The site on this HPt domain-containing protein posed a mixed chemical problem. Its helices presented leucine, isoleucine and phenylalanine side chains next to small polar residues and an exposed glycine, with mostly basic groups around the edges. A binder had to cover the nonpolar surface while accommodating neighbours that are costly to strip of water.

Target sequence: MVNVELKIDYDKISQELKVRPEILKRLILSFSQALADRMVKLEEALKNNDTAQMRAILHEIKGTGGNLRLTTITTAENDMHVAVKAGEEKAKLENYFKVLKQRVSELGQYLSKAAP

Starting design, a 78-residue minibinder: SKLEKAYDDFQDEFESFKASKKAFKDFLKSHLRKHPKDSEEYQELIDDFLKEANKQEKKYEKQYKIMKKEVEEYQASQ

The predicted pose of the binder on its target:
Amino acid sequence: MVNVELKIDYDKISQELKVRPEILKRLILSFSQALADRMVKLEEALKNNDTAQMRAILHEIKGTGGNLRLTTITTAENDMHVAVKAGEEKAKLENYFKVLKQRVSELGQYLSKAAP
Amino acid sequence: SKLEKAYDDFQDEFESFKASKKAFKDFLKSHLRKHPKDSEEYQELIDDFLKEANKQEKKYEKQYKIMKKEVEEYQASQ
Repeated sequence: MVNVELKIDYDKISQELKVRPEILKRLILSFSQALADRMVKLEEALKNNDTAQMRAILHEIKGTGGNLRLTTITTAENDMHVAVKAGEEKAKLENYFKVLKQRVSELGQYLSKAAP
Repeated sequence: SKLEKAYDDFQDEFESFKASKKAFKDFLKSHLRKHPKDSEEYQELIDDFLKEANKQEKKYEKQYKIMKKEVEEYQASQ
């Protein structure tokens, strides 16, 4: 079975952004490290039913993740964001959060394998 | 009404766009200070991003004015 797994085409993205691939790798690594803190804060907002904070964090992930072309992150972010906006129940939001957290973990693992 | 809901959804999309624009700009600016050897490259990236983002923001502003007028006319007719 062919899975659509995380794969970062550094050459293509760096050409689109007009930066050297080493700059792009630095940006993506920095974003991945920031996402760990974002997941903690998003989980806290979810536990507190803080919809405004959930959306603020999700906007941050969308803005940076989208511009870095990290599609698996932005797809999971968007799914949770739509559900938050629709007022779906907490149990469903927790499921969307688990998927997003898994995609963030996969990014971190991918980048660790690609370490110099 | 469907028109009023569409207007609310658009306002939310526009605010989301502005938040996303700010987030990526701030993310890039933090790297300018941390990596002075590459600051020209980061500045060019910021400039290119803002050029395209500002074009898109102007499109949102134009659509916002159109929809606001339509909603106001609908509400005045109720």

All structures and binding outcomes described here came from computation, and none was measured in an experiment.

In the starting model, the binder's first helix lay along the site, from Asp12 beside target Lys85 to His31 beside target Ser30. The following loop faced target Arg20 and Arg26, and the second helix ran back past target Val19, Ile23 and Asn67.

## Mutant 1: S20T

S20T, in the first helix, had a positive predicted effect and became the baseline. The serine had only grazed target His59, Lys62 and Gly63, whereas threonine settled against Lys62 and Gly63. Glycine leaves a hollow on a helix surface, and the added methyl group probably helped fill it.

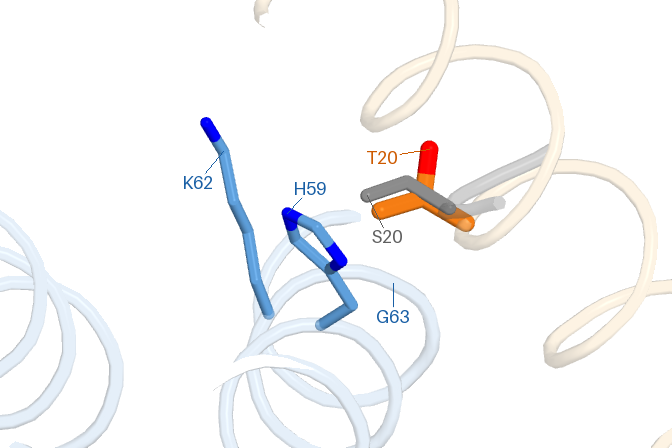
S20T, with the old side chain in gray, the new one in orange, and target His59, Lys62 and Gly63 in blue. Dashes in these pictures mark polar contacts in a single prediction; a bond that most other predictions lack is treated as absent in the text.

## Mutant 2: L45K

With L45K, in the second helix, predicted affinity decreased sharply, so leucine stayed. Either side chain touched target Val19, but binder Tyr42 lost its hydrogen bond to target Arg26, and binder Phe49 left target Asn67. New contacts from binder Ala23 to target Glu60 and binder His31 to target Arg26 did not compensate. A positive charge was probably unwelcome on a nonpolar patch near arginines.

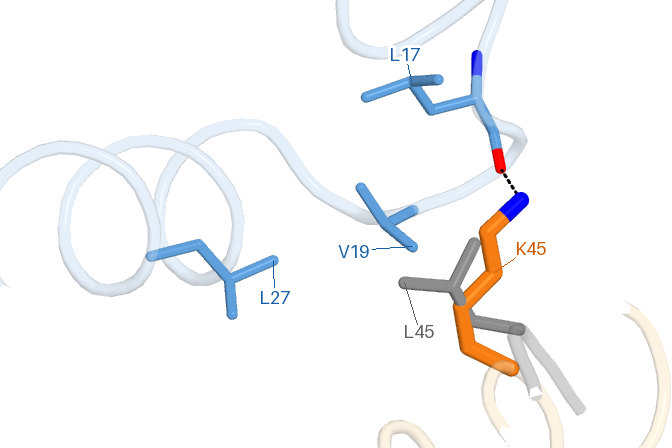
L45K beside target Leu17, Val19 and Leu27.

## Mutant 3: F24L

The predicted effect of F24L was strongly negative, and the substitution was dropped. From the first helix, Phe24 had covered target Thr64, Asn67 and Leu68. The mutant could not be placed reliably on the target, leaving no new contacts to interpret. Leucine may have lacked the reach and flat face needed to span that patch.

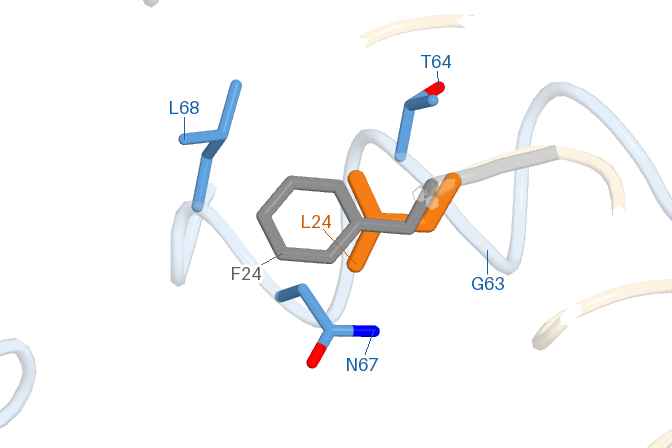
F24L with target Gly63, Thr64, Asn67 and Leu68.

## Mutant 4: E13D

E13D increased predicted affinity and joined S20T in the baseline. The glutamate, in the first helix, had made no persistent contact with the target, and aspartate only brushed target Lys85. The shorter side chain may have held its charge more favorably near the lysine, but so marginal a contact did not really explain the gain.

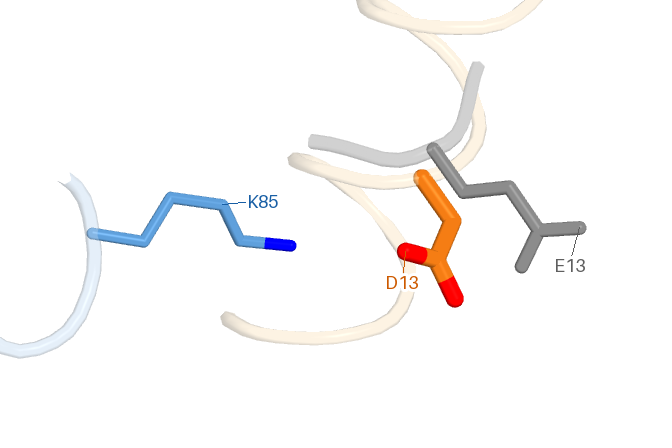
E13D and target Lys85.

## Mutant 5: H35N

The loop substitution H35N left predicted affinity essentially unchanged and was not adopted. Histidine had rested against target Arg26, while asparagine hardly reached it, suggesting that this packing contributed little.

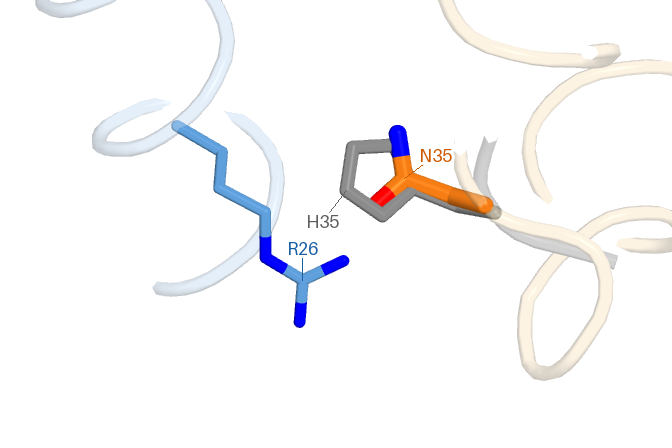
H35N and target Arg26.

## Mutant 6: F27L

F27L caused a large decrease in predicted affinity, and the baseline stood. The ring, projecting from the first helix, had contacted target Leu27, Ser30, Phe31, Thr64 and Leu68. Leucine no longer reached Ser30 or Leu68. Binder Thr20 also lost target Lys62, and the hydrogen bond from binder Tyr42 to target Arg26 disappeared, as though underfilling this spot had loosened the interface on both sides.

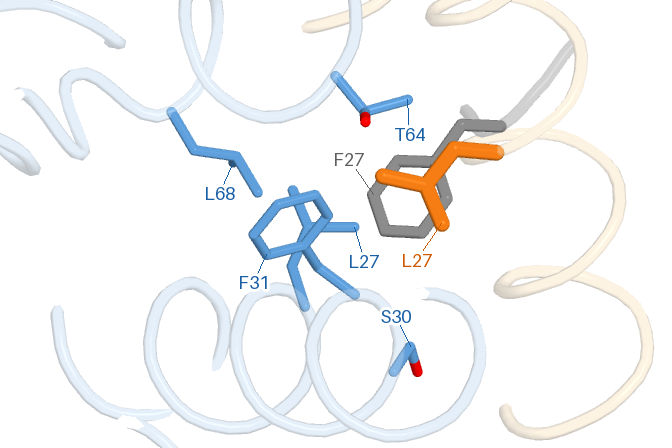
F27L among target Leu27, Ser30, Phe31, Thr64 and Leu68.

## Mutant 7: F24I

F24I had a strongly negative predicted effect and was discarded. Isoleucine kept target Leu68 and picked up target Leu27, but gave up Thr64 and Asn67, and the binder sat in a different orientation. Together with F24L, this suggested that hydrophobicity alone could not replace the shape of the ring.

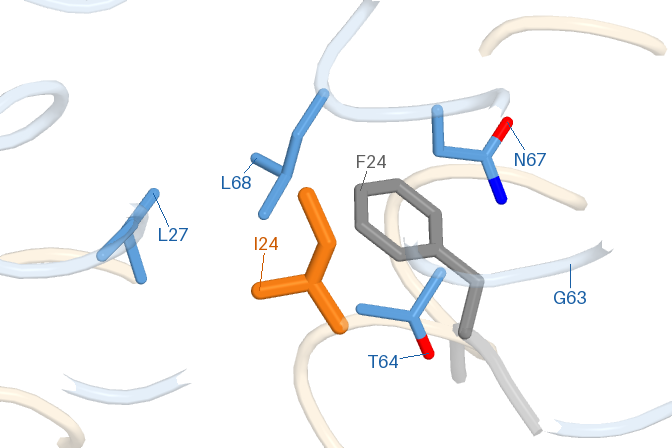
F24I with target Leu27, Gly63, Thr64, Asn67 and Leu68.

## Mutant 8: D38V

Predicted affinity decreased greatly with D38V, so the loop kept its aspartate. Asp38 had formed salt bridges with target Arg20 and Arg26 while lying against Ile23; valine found no lasting partner. Binder Glu41 picked up target Ile23, but binder His35 left target Arg26, and binder Ser16 and Thr20 lost their packing with target His59. The carboxylate probably anchored the loop in a way that also helped seat the first helix.

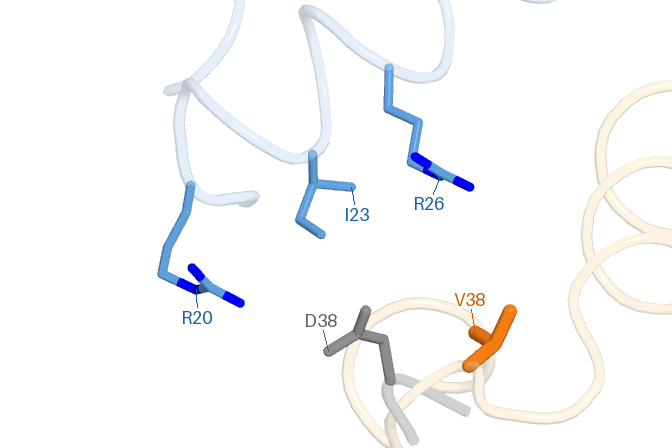
D38V beside target Arg20, Ile23 and Arg26.

## Mutant 9: F27H

For F27H the predicted effect was large and negative, and phenylalanine was retained. Histidine hydrogen-bonded to target Ser30 and still touched Phe31, but lost target Leu27, Thr64 and Leu68. The binder shifted, its Ser16 and Thr20 parting from target His59. A hydrogen bond from a smaller, polar ring apparently could not repay the lost nonpolar contact.

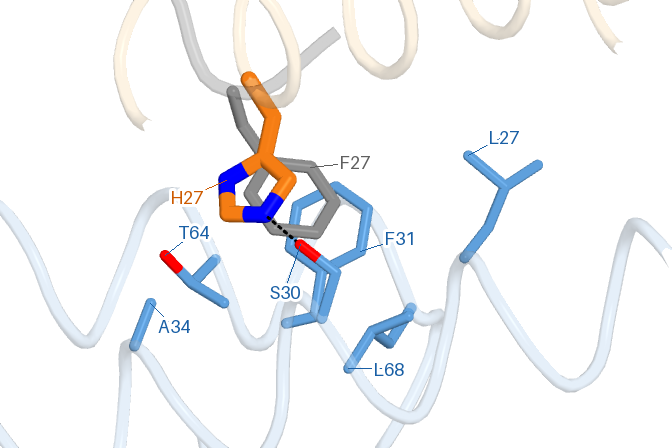
F27H among target Leu27, Ser30, Phe31, Ala34, Thr64 and Leu68.

## Mutant 10: H31E

H31E, late in the first helix, increased predicted affinity and was carried forward with S20T and E13D. Glutamate preserved histidine's hydrogen bond to target Ser30 and its contact with target Leu27, although the packing against Arg26 and Ser30 went. Nearby, binder His35 gained a hydrogen bond to target Arg26. That bond, or the extra negative charge near a basic surface, may have accounted for the gain, though Glu31 itself formed no salt bridge.

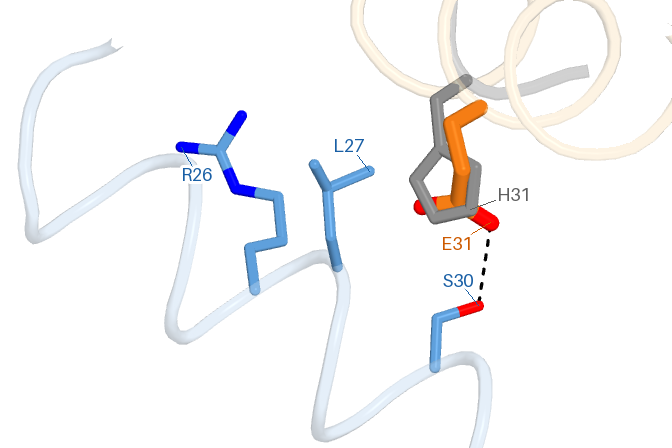
H31E with target Arg26, Leu27 and Ser30.

## Mutant 11: Y42L

The predicted effect of Y42L, in the second helix, was roughly neutral, and the baseline kept tyrosine. Leucine maintained the contact with target Leu27 but gave up Ile23 and the hydrogen bond to Arg26. Those interactions seemed dispensable here, a caution against blaming the earlier decreases on loss of the same bond.

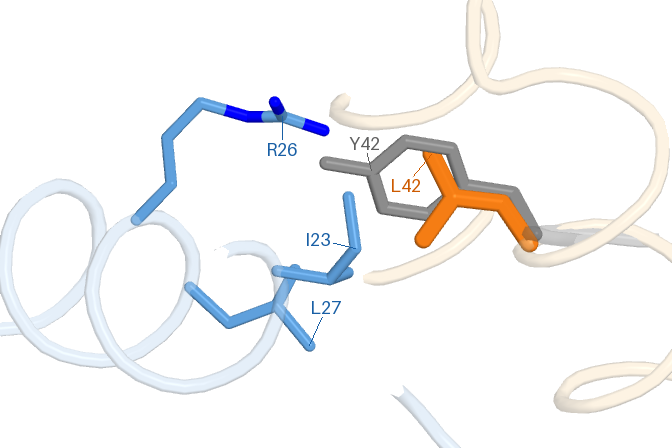
Y42L beside target Ile23, Arg26 and Leu27.

## Mutant 12: F24N

F24N decreased predicted affinity and was not kept. Asparagine hydrogen-bonded to target Thr64 and Asn67 and touched Gly63, but lost the ring's contact with Leu68. Binder Asp13 gained a salt bridge to target Lys85, while binder Ser16 left target His59 and binder Leu28 left target Leu27. The new polar bonds may have softened the penalty, which was milder than those of leucine and isoleucine against their own baselines.

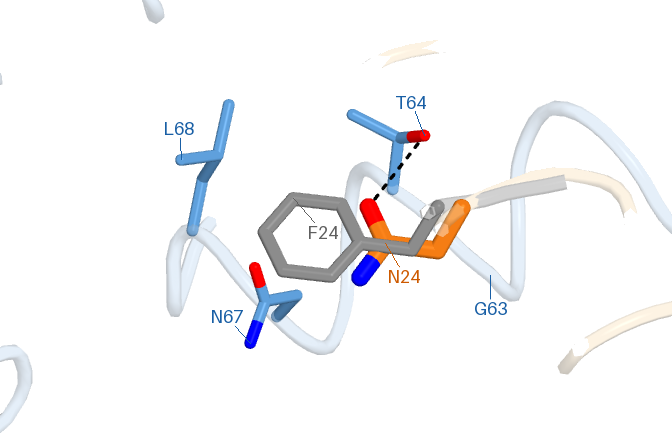
F24N with target Gly63, Thr64, Asn67 and Leu68.

## Mutant 13: D13N

D13N brought a steep decrease in predicted affinity, so Asp13 remained. The aspartate had made only glancing contact with target Lys85, yet its neutral amide counterpart left the binder without a dependable placement. Since glutamate had also supported a defined complex, negative charge may have mattered here, but the contacts did not account for so large an effect.

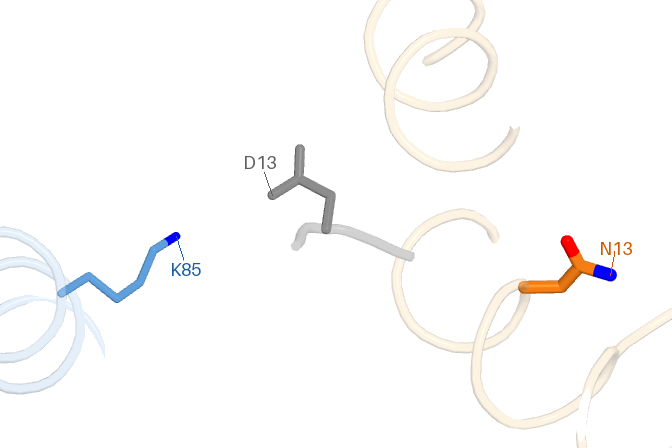
D13N, laid onto the earlier design's pose, with target Lys85.

## Mutant 14: A23E

A23E, in the first helix, had a negative predicted effect and was set aside. Alanine had sat against target Glu60. Glutamate added a contact with target Gly63 and a salt bridge to target Arg38, but brought its own charge close to Glu60, and binder Thr20 lost target His59. Repulsion and added bulk probably outweighed the new ion pair.

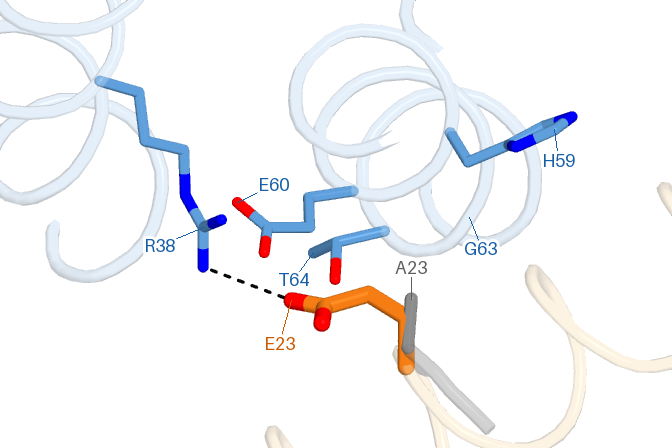
A23E among target Arg38, His59, Glu60, Gly63 and Thr64.

## Mutant 15: F27W

With F27W, predicted affinity decreased sharply, leaving the baseline as it was. Tryptophan retained target Leu27, Ser30, Phe31 and Thr64 and added Leu68, while binder Phe24 exchanged target Leu68 for Gly63. The larger ring may have displaced its neighbour, although the contacts alone hardly explained the size of the loss.

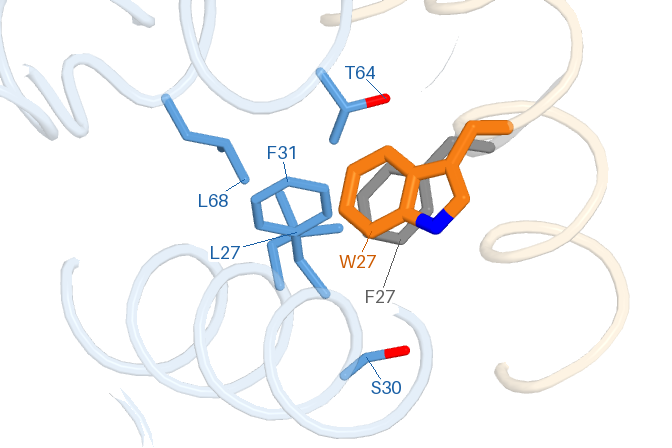
F27W among target Leu27, Ser30, Phe31, Thr64 and Leu68.

## Mutant 16: F24Q

The predicted effect of F24Q was strongly negative, and Phe24 stayed. Glutamine touched target Gly63 and hydrogen-bonded to Asn67, but lost Thr64 and Leu68, and binder Leu28 again left target Leu27. Longer than asparagine by a methylene, it made no bond to Thr64, which may explain its heavier penalty.

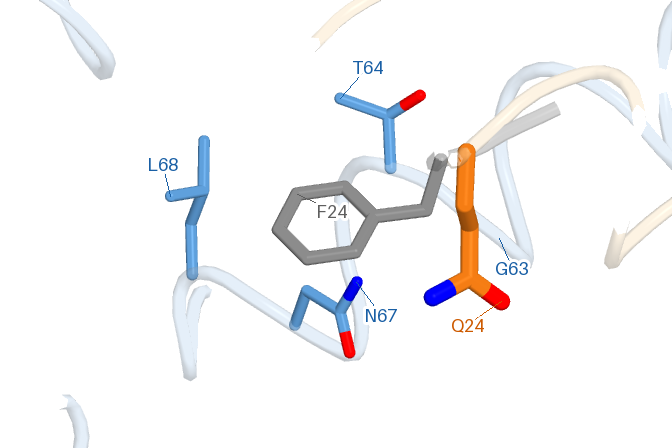
F24Q with target Gly63, Thr64, Asn67 and Leu68.

## Mutant 17: H35N

H35N, now on the baseline containing Glu31, was again about neutral for predicted affinity and was not adopted. This time both histidine and asparagine lay against target Arg26 and hydrogen-bonded to it, so the amide seemed an adequate stand-in for the ring.

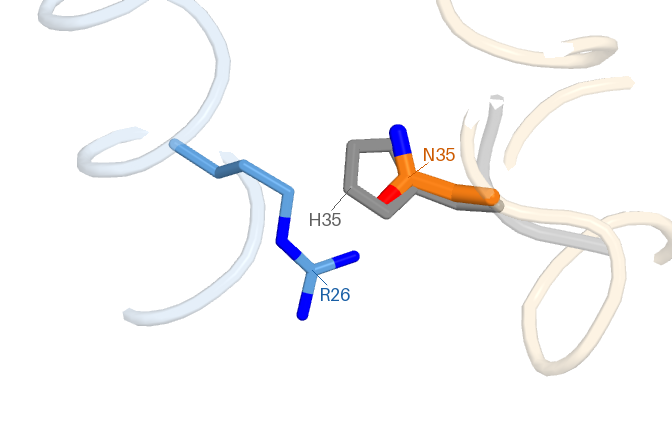
H35N beside target Arg26.

## What the predictions favored

The best design was S20T/E13D/H31E, with a confidently modelled interface and a predicted affinity far above that of the start.

Final sequence: SKLEKAYDDFQDDFESFKATKKAFKDFLKSELRKHPKDSEEYQELIDDFLKEANKQEKKYEKQYKIMKKEVEEYQASQ

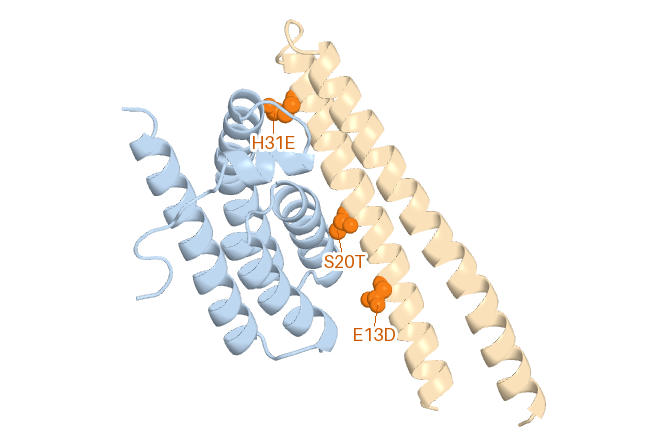
The whole final complex, with the target in pale blue, the binder in pale orange, and the side chains that differ from the start as orange spheres.

At the centre of the interface, the predictions favored phenylalanine at binder positions 24 and 27, the former over target Thr64, Asn67 and Leu68, the latter against target Leu27, Ser30, Phe31 and Thr64. Shape appeared to matter, since aliphatic and polar replacements were unfavorable at both positions, as was tryptophan at 27. Beside these rings, the models preferred compact binder residues: threonine at 20 over target Gly63, and alanine at 23 against target Glu60.

Toward the basic edges, the predictions favored acidic binder residues: Asp38 paired with target Arg20 and Arg26, Glu31 bonded to target Ser30, and, for less clear reasons, Asp13 near target Lys85. Binder position 35 tolerated asparagine, and 42 tolerated leucine. By the same predictions, the changes to avoid were replacing either central phenylalanine, removing the charge at binder position 13 or 38, putting lysine in place of binder Leu45, and bringing a carboxylate up against target Glu60.